# Tuning a nanobody against an L,D-transpeptidase domain protein

The target is an L,D-transpeptidase catalytic domain-containing protein from Acetobacteraceae.

Target sequence: MANLFEEFTASIGSIAMYFEEVAARVDKNPVSNPPTEGDWIVVSEDRHVIVLYKDGAIVKTITSFSTGGTWHGKPHPTPTGKGFKVIQKDADHESSLYKNPKTGRPAKMPLYVQFAPAVGFHVGDPGTASHGCIHLTQSDAQFVFDWSHVGTTHVWVIPRQQQHKKDAKDE

Starting nanobody, numbered sequentially along the chain: DVQLVESGGGLVQPGGSLRLSCAASESISSSDSMAWYRQGPGEQRELVAVIFKTGSIHYADSVKGRFTISRDNAKNMVYLLMSNLRPEDTAVYYCNRNFNSPWGQGTQVTVSS

Folding the sequences together gives this model.
């Protein structure tokens, strides 16, 4: 009985958070004000969605992906910001920084679409965190590769809110 | 401006088939990416299928294996063959060139018993 007020307050907070999550999924938007001009790839780790836009219209929504995590105890987050552009595309890219631990050969990054130094979209396991790249399924990586253009496609990686980073990691 | 006119929609029972057609007024070629989109009631318009100018073909997961996009450049036509239709395929279907506006009027597909 002593916790009825806390249970009631927690229930109200959970209901409000649920409605926000449902509204975000229904909109399928990573942001409230999506870009209205140009070609954009907008990544939201908090909402777990990538949306491709052309002149404000949705081209494609991607929900199966992973981003940077921790490697050997050291964080390797995906860089954030609105000012990225696609700077290179390489169908059979190999990492200059990382090696396959079983073979010793450079790690493969198929269908690589680079938007920051040593960081891009490529084929990888969407269930496994990366060293900063964005892992996509084969089909989604091929779409991003075919759709994007060097020098003109914008990339926006939305900064995580600090408190949400821990809470959104597993949910 | 290329005008795109969709046709071939209608009422069909679940499990049925339809072929949508898209007629372009001019200037579609193998260098254009051509797509089909759909918009259900109260939903945002979403990609269904695309033929990229590279020849790559992509489908939304929800329609993969049931829908086939094709084009006939000689006739300035793009098609969407829909089979094994489900109620959730109910939408207005739009043809699109190069992911650009403007959009056509679309063609209504209704899957209902």
């Amino acid at each position: 009985m002593a916790n009825l007020f806390e249970e009631f307050t927690a229930s109200i907070g959970s209901i409000a958070m649920y409605f926000e999550e449902v509204a975000a999924r229904v909109d399928k938007n990573p942001v409230s004000n999506p870009p209205t001009e140009g070609d954009w790839i907008v990544v939201s780790e908090d909402r777990h969605v990538i949306v491709l836009y052309k002149d404000g219209a949705i081209v494609k929504t991607i929900t199966s992906f992973s981003t940077g995590g921790t490697w050997h105890g050291k964080p390797h987050p995906t860089p954030t910001g609105k000012g990225f552009k696609v700077i290179q595309k390489d169908a059979d890219h190999e990492s200059s920084l990382y090696k396959n631990p079983k073979t010793g050969r450079p790690a493969k990054m198929p269908l690589y679409v680079q938007f920051a130094p040593a960081v891009g979209f490529h084929v990888g396991d969407p269930g496994t965190a990366s060293h900063g790249c964005i892992h996509l399924t084969q089909s989604d990586a091929q779409f991003v590769f075919d759709w994007s253009h060097v020098g003109t496609t914008h990339v926006w990686v939305i900064p995580r809110q600090q408190q949400h980073k821990k809470d959104a990691k597993d949910e | 401006d290329v005008q795109l006119v969709e046709s071939g929609g209608g009422l069909v029972q679940p499990g049925g088939s339809l072929r949508l057609s898209c007629a372009a007024s001019e200037s579609i070629s193998s260098s254009d990416s051509m797509a089909w989109y759909r918009q259900g009631p109260g939903e945002q318009r979403e990609l269904v299928a695309v033929i990229f100018k590279t020849g790559s073909i992509h489908y939304a997961d929800s329609v993969k294996g049931r829908f086939t996009i094709s084009r006939d450049n000689a006739k300035n036509m793009v098609y969407l063959l829909m089979s094994n239709l489900r109620p959730e395929d109910t939408a207005v279907y739009y043809c699109n060139r190069n992911f650009n506006s403007p959009w056509g009027q679309g063609t209504q597909v209704t899957v209902s018993s």

All structures and all changes in binding described here are computed, not measured.

## 1. F52L

Problem: Which direction does affinity move with F52L, in the binder's CDR2 loop?

Solution: Downward, by prediction. Binder F52 rests against the target's helical residues F143, D146 and W147. Leucine reaches only F143, and the binder shifts, suggesting that a branched side chain cannot cover this surface as a flat ring does. The starting sequence remains the working design.

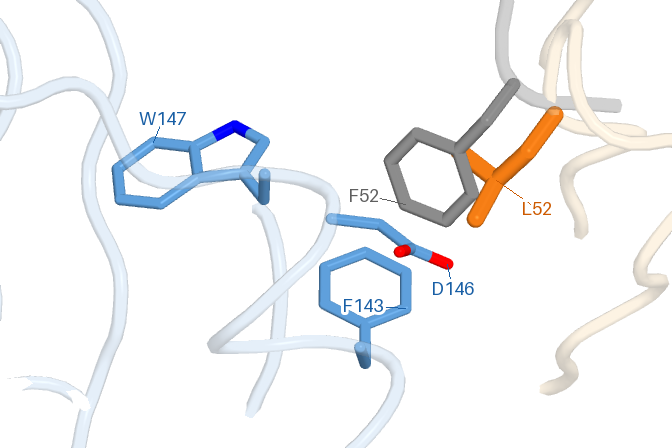
F52L beside target F143, D146 and W147, with the old side chain in gray, the new one in orange and target residues in blue. The close-ups each come from a single predicted structure, whose polar contacts are dashed; only those that persist from model to model count as bonds in the text.

## 2. S56R

Problem: What happens to affinity when S56R is introduced into CDR2?

Solution: Predicted affinity rises. Serine forms a hydrogen bond with target D146, whereas arginine forms a salt bridge with it and also lies against target Q142. The gain probably comes from pairing a complementary charge with a longer reach. S56R enters the working design.

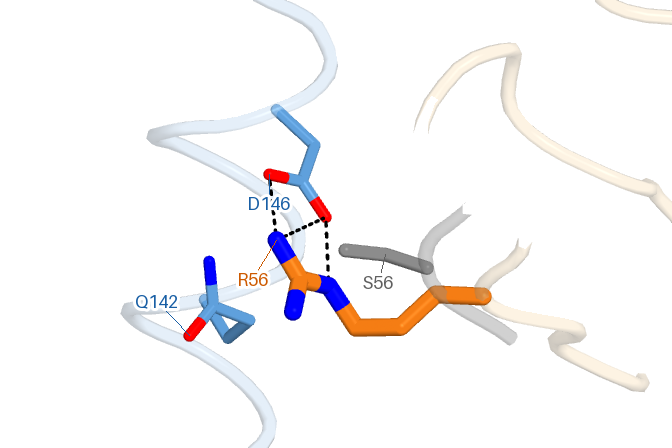
S56R with target Q142 and D146.

## 3. R56F

Problem: In which direction does R56F, at the same binder position, push binding?

Solution: Downward, as modelled. Phenylalanine still contacts target Q142 and D146, but it has no charge to offer the aspartate. Packing alone apparently cannot make up for the salt bridge, so R56 stays.

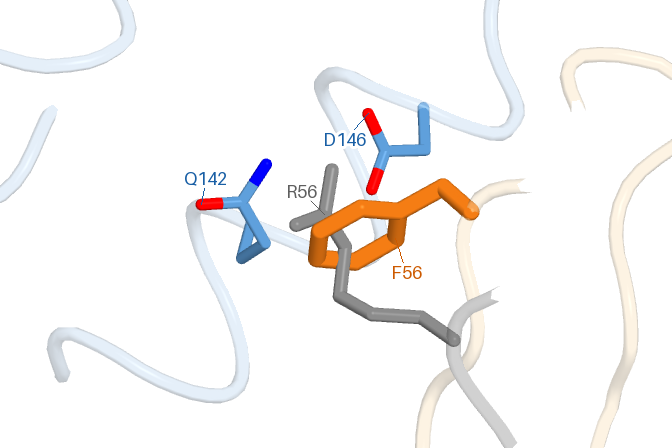
R56F with target Q142 and D146.

## 4. F52A

Problem: Rank the CDR2 variant F52A against the working design: which binds more strongly?

Solution: The working design, by a wide predicted margin. Alanine removes the ring that covers target F143, D146 and W147, and the variant cannot be reliably placed on the target. That ring may anchor the whole interface, and it is retained.

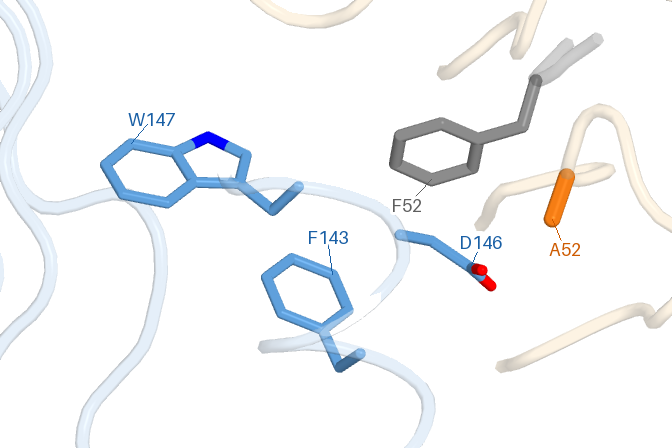
F52A near target F143, D146 and W147.

## 5. F52V

Problem: Does the F52V variant bind more tightly or more loosely than the working design?

Solution: Far more loosely, by prediction. With valine in place of the ring that meets target F143, D146 and W147, no dependable binding arrangement emerges. Valine is hydrophobic but probably too short to span the patch, and it is set aside.

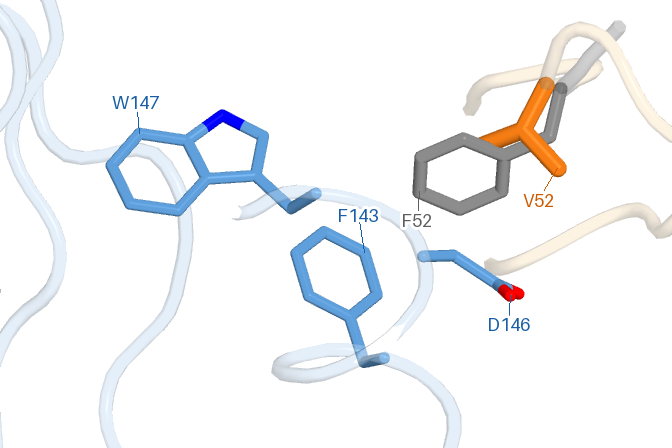
F52V near target F143, D146 and W147.

## 6. F52G

Problem: Which way does affinity move with F52G in the binder?

Solution: Sharply downward, as computed. Glycine leaves no side chain to face target F143, D146 and W147, and the binder's placement becomes uncertain. Added backbone flexibility may compound the lost packing. F52 stays.

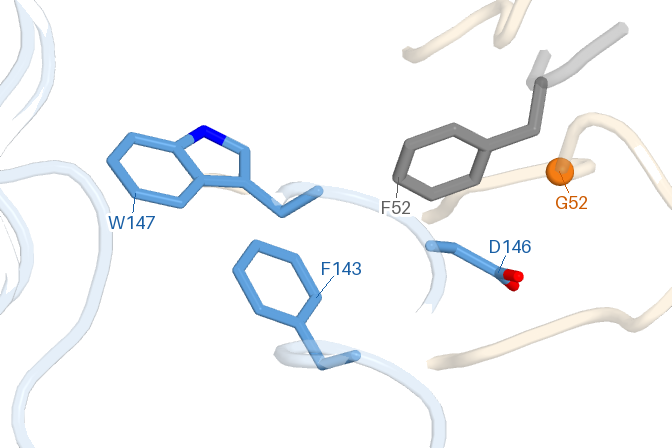
F52G near target F143, D146 and W147.

## 7. F99Y

Problem: What happens to affinity when F99Y is introduced into the binder's CDR3 loop?

Solution: Predicted affinity falls steeply. Binder F99 leans on target W147 while its backbone hydrogen-bonds to target K54. The variant sits differently on the target, with Y99 against target P79, F84, A116 and P117 and a hydrogen bond between its backbone and that of P117.

These new contacts belong to a much less favored complex, so they should not be read as gains. They also do not reveal why an added hydroxyl is so disruptive. The working design is unchanged.

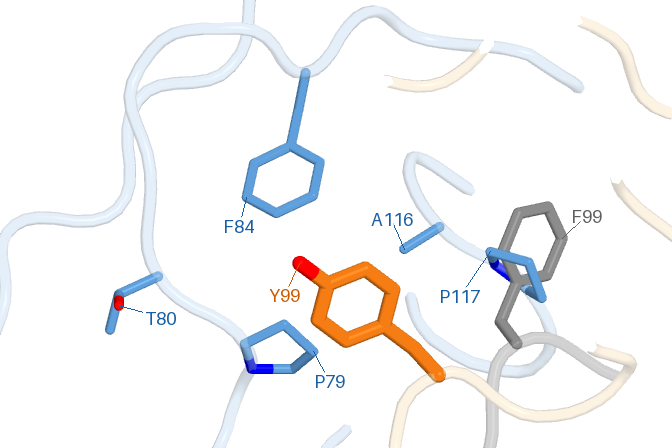
F99Y with target P79, T80, F84, A116 and P117, the old binder superimposed on the new pose.

## 8. R56Y

Problem: In which direction does R56Y in CDR2 push binding?

Solution: Far downward, by prediction, so R56 stays. Arginine contacts target Q142 and pairs with target D146, while the tyrosine variant finds no convincing fit. The lost charge probably contributes, though it cannot explain why tyrosine fares worse than phenylalanine.

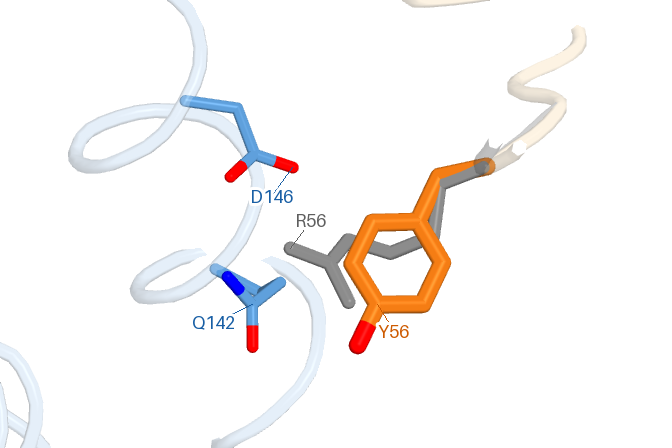
R56Y with target Q142 and D146, the variant superimposed on the earlier design's pose.

## 9. F52Y

Problem: Rank the F52Y variant against the working design: which binds more strongly?

Solution: The working design is predicted to be much stronger and is kept. Tyrosine preserves the ring that lay against target F143, D146 and W147, yet no trustworthy complex results. Its hydroxyl may lack room or a hydrogen-bonding partner.

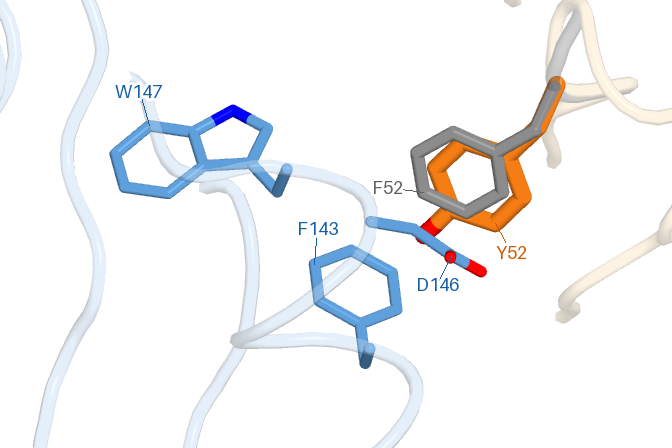
F52Y with target F143, D146 and W147, the variant overlaid on the earlier design's pose.

## 10. F52N

Problem: Would you expect the F52N variant to bind more tightly or more loosely than the working design?

Solution: Much more loosely, as modelled. The ring's packing against target F143, D146 and W147 gives way to an unresolved binding position. A small polar amide seems a poor partner for this largely aromatic patch, and F52 remains.

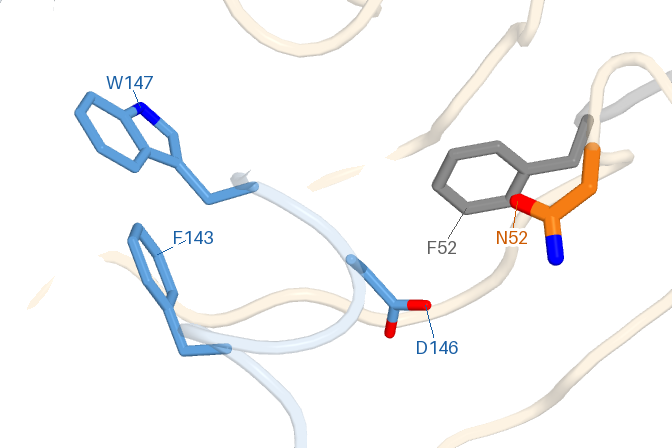
F52N near target F143, D146 and W147.

## 11. R56K

Problem: Which direction does affinity move with R56K in CDR2?

Solution: Steeply downward, by prediction. Lysine keeps the positive charge but loses both the salt bridge to target D146 and the packing against target Q142. It makes no lasting contact, and the binder shifts. Charge alone therefore seems insufficient: arginine's extra reach and flat guanidinium group, which can donate several hydrogen bonds, probably matter too. R56 is retained.

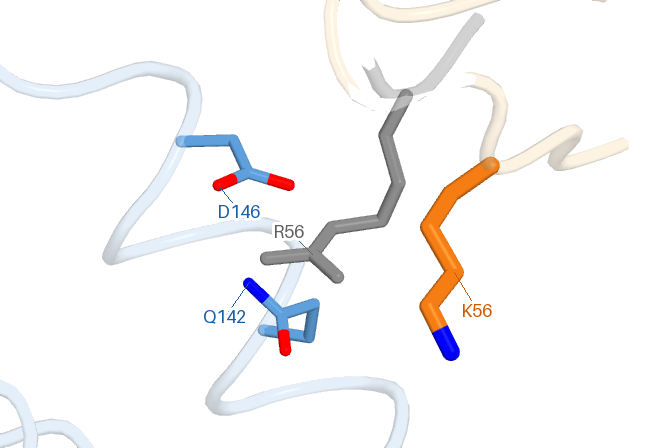
R56K with target Q142 and D146.

## 12. N100L

Problem: What happens to affinity when N100L is introduced into CDR3?

Solution: Computed affinity falls, and N100 stays. Both asparagine and leucine only graze target K54, so the contacts do not explain the loss.

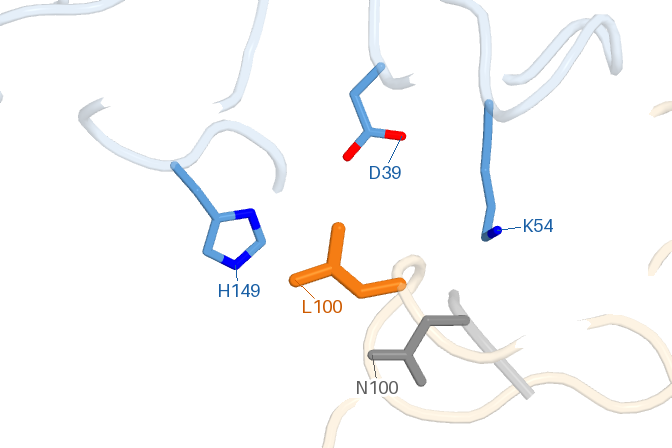
N100L with target D39, K54 and H149.

## 13. N100E

Problem: In which direction does N100E, at the same binder position, push binding?

Solution: Downward, by prediction. Glutamate could in principle pair with target K54, but like asparagine it merely brushes that residue. Since leucine also loses here, asparagine may help shape the loop itself. It is kept.

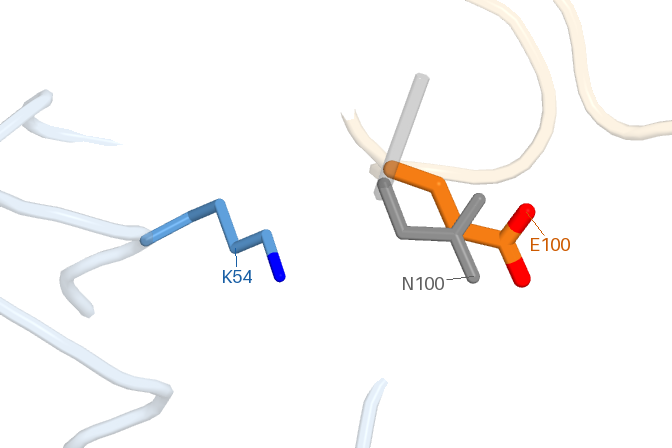
N100E with target K54.

## 14. F52L with R56 present

Problem: Rank F52L against the working design, which now carries R56: which binds more strongly?

Solution: The working design, according to the prediction. Of target F143, D146 and W147, leucine now touches only D146. Elsewhere, binder Q44 loses its hydrogen bond to target N29, binder R45 leaves target A57, and the backbone of binder F99 releases target K54. The ring at position 52 thus seems to help seat distant parts of the nanobody, and it stays.

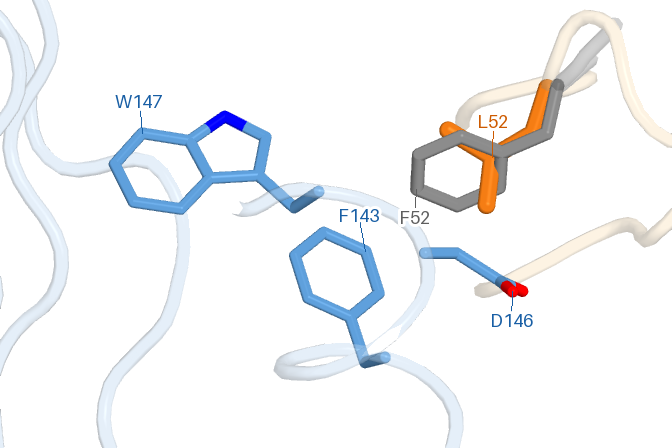
F52L near target F143, D146 and W147.

## 15. F52W

Problem: Does the F52W variant hold the target more tightly or more loosely than the working design?

Solution: Far more loosely, as computed. Tryptophan meets target F143, D146 and W147, as phenylalanine does. Binder Q44 gains a hydrogen bond to the backbone of target G56, while binder F99 loses its backbone bond to target K54. The larger ring may strain the fit, though these contacts hardly explain so large a drop. F52 is retained.

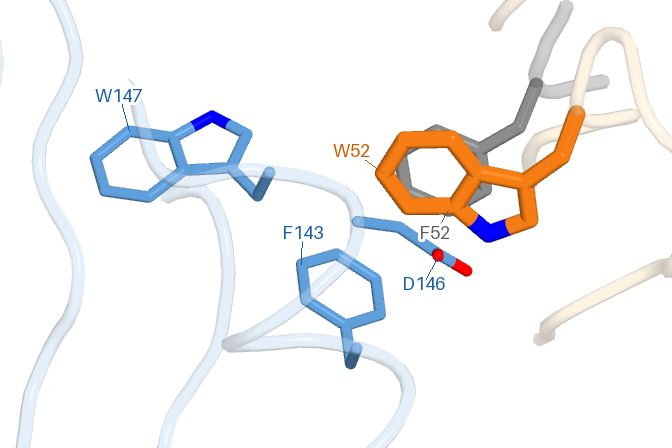
F52W near target F143, D146 and W147.

## 16. R97L

Problem: Which way does affinity move with R97L in CDR3?

Solution: Upward, by prediction. Neither arginine nor leucine makes a persistent target contact in this comparison, but other contacts appear. Binder Y37 settles against target V59, binder V50 meets target F143, and the backbone of binder G42 hydrogen-bonds to target R25.

The benefit looks indirect. Replacing a long, charged side chain with a compact hydrophobic one may let the neighboring surface sit closer to the target. R97L joins S56R in the working design.

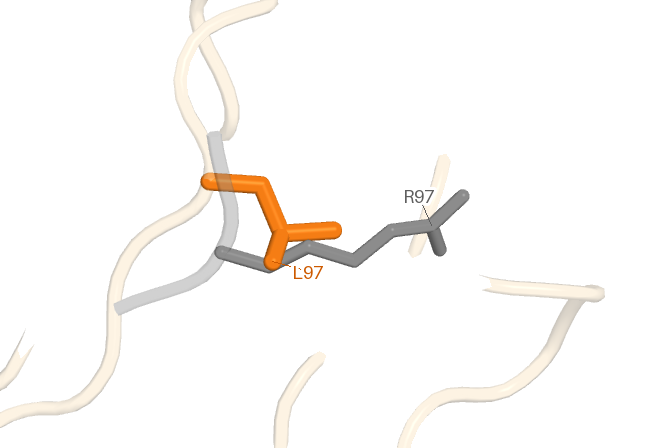
R97L, with no target residue near enough to be drawn.

## 17. F99K

Problem: What happens to affinity when F99K is introduced into CDR3?

Solution: Predicted affinity rises. With L97 in place, binder F99 no longer has a stable target contact, so removing its ring probably costs little. Lysine only skims target K54 and H149, but binder framework residue W103 now presses against target D55 and hydrogen-bonds to it.

A flexible, water-friendly side chain may help the loop settle. Tyrosine was tried while F99 still engaged the target, so the two outcomes may reflect context as much as chemistry. F99K is carried forward.

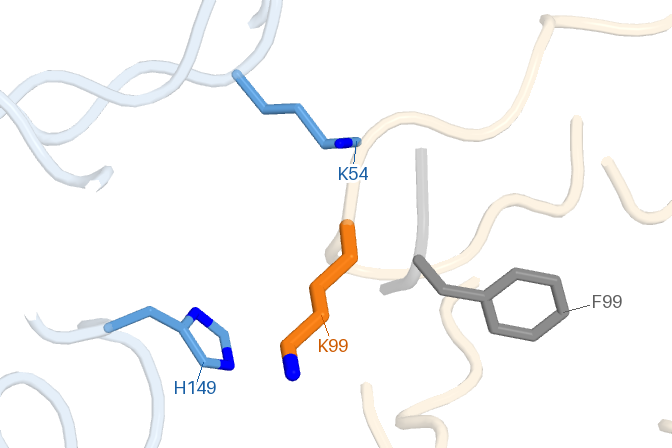
F99K with target K54 and H149.

## What this target wants from a binder

The best design is S56R+R97L+F99K. It is predicted to bind far better than the starting nanobody, and its interface is modelled with confidence.

Final sequence: DVQLVESGGGLVQPGGSLRLSCAASESISSSDSMAWYRQGPGEQRELVAVIFKTGRIHYADSVKGRFTISRDNAKNMVYLLMSNLRPEDTAVYYCNLNKNSPWGQGTQVTVSS

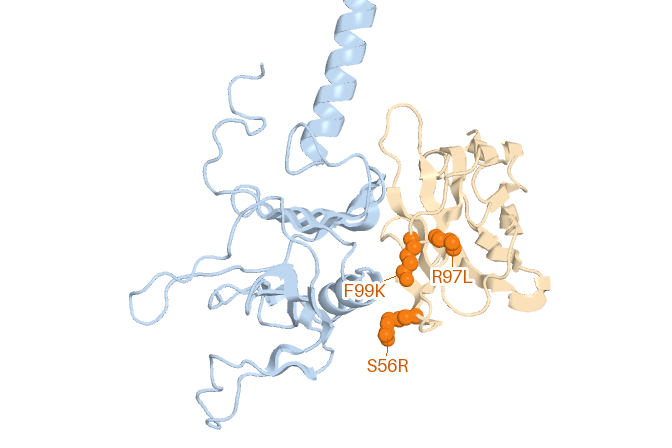
The whole final complex, with the target in pale blue, the binder in pale orange and the side chains changed by S56R+R97L+F99K as orange spheres.

The predictions favor a precise match between CDR2 and the target's helical patch of Q142, F143, D146 and W147. Binder position 52 prefers phenylalanine, whose ring spans target F143, D146 and W147, while binder V50 and H58 add packing on F143. Position 56 prefers arginine, which lies along target Q142 and forms a salt bridge with D146.

The framework carries much of the remaining interface, although no variant tests its preferences. Binder Y37, Q44, R45 and L47 cover the target strand from A57 to V59, with R45 and L47 bonding backbone to backbone with target I58. Binder Q44 also hydrogen-bonds to target N29, and binder W103 engages target K54 and D55.

In CDR3, the predictions favor leucine at 97, whose backbone bonds to target K54 in the final complex, together with lysine at 99 and asparagine at 100. These side chains appear to act mostly indirectly.

The predictions argue against smaller, more polar or bulkier residues at binder position 52, and against phenylalanine, tyrosine or lysine at 56. They also disfavor leucine or glutamate at 100 and tyrosine at 99, at least alongside R97. Even substitutions that look conservative, such as F52Y and R56K, can carry a large predicted cost on this surface.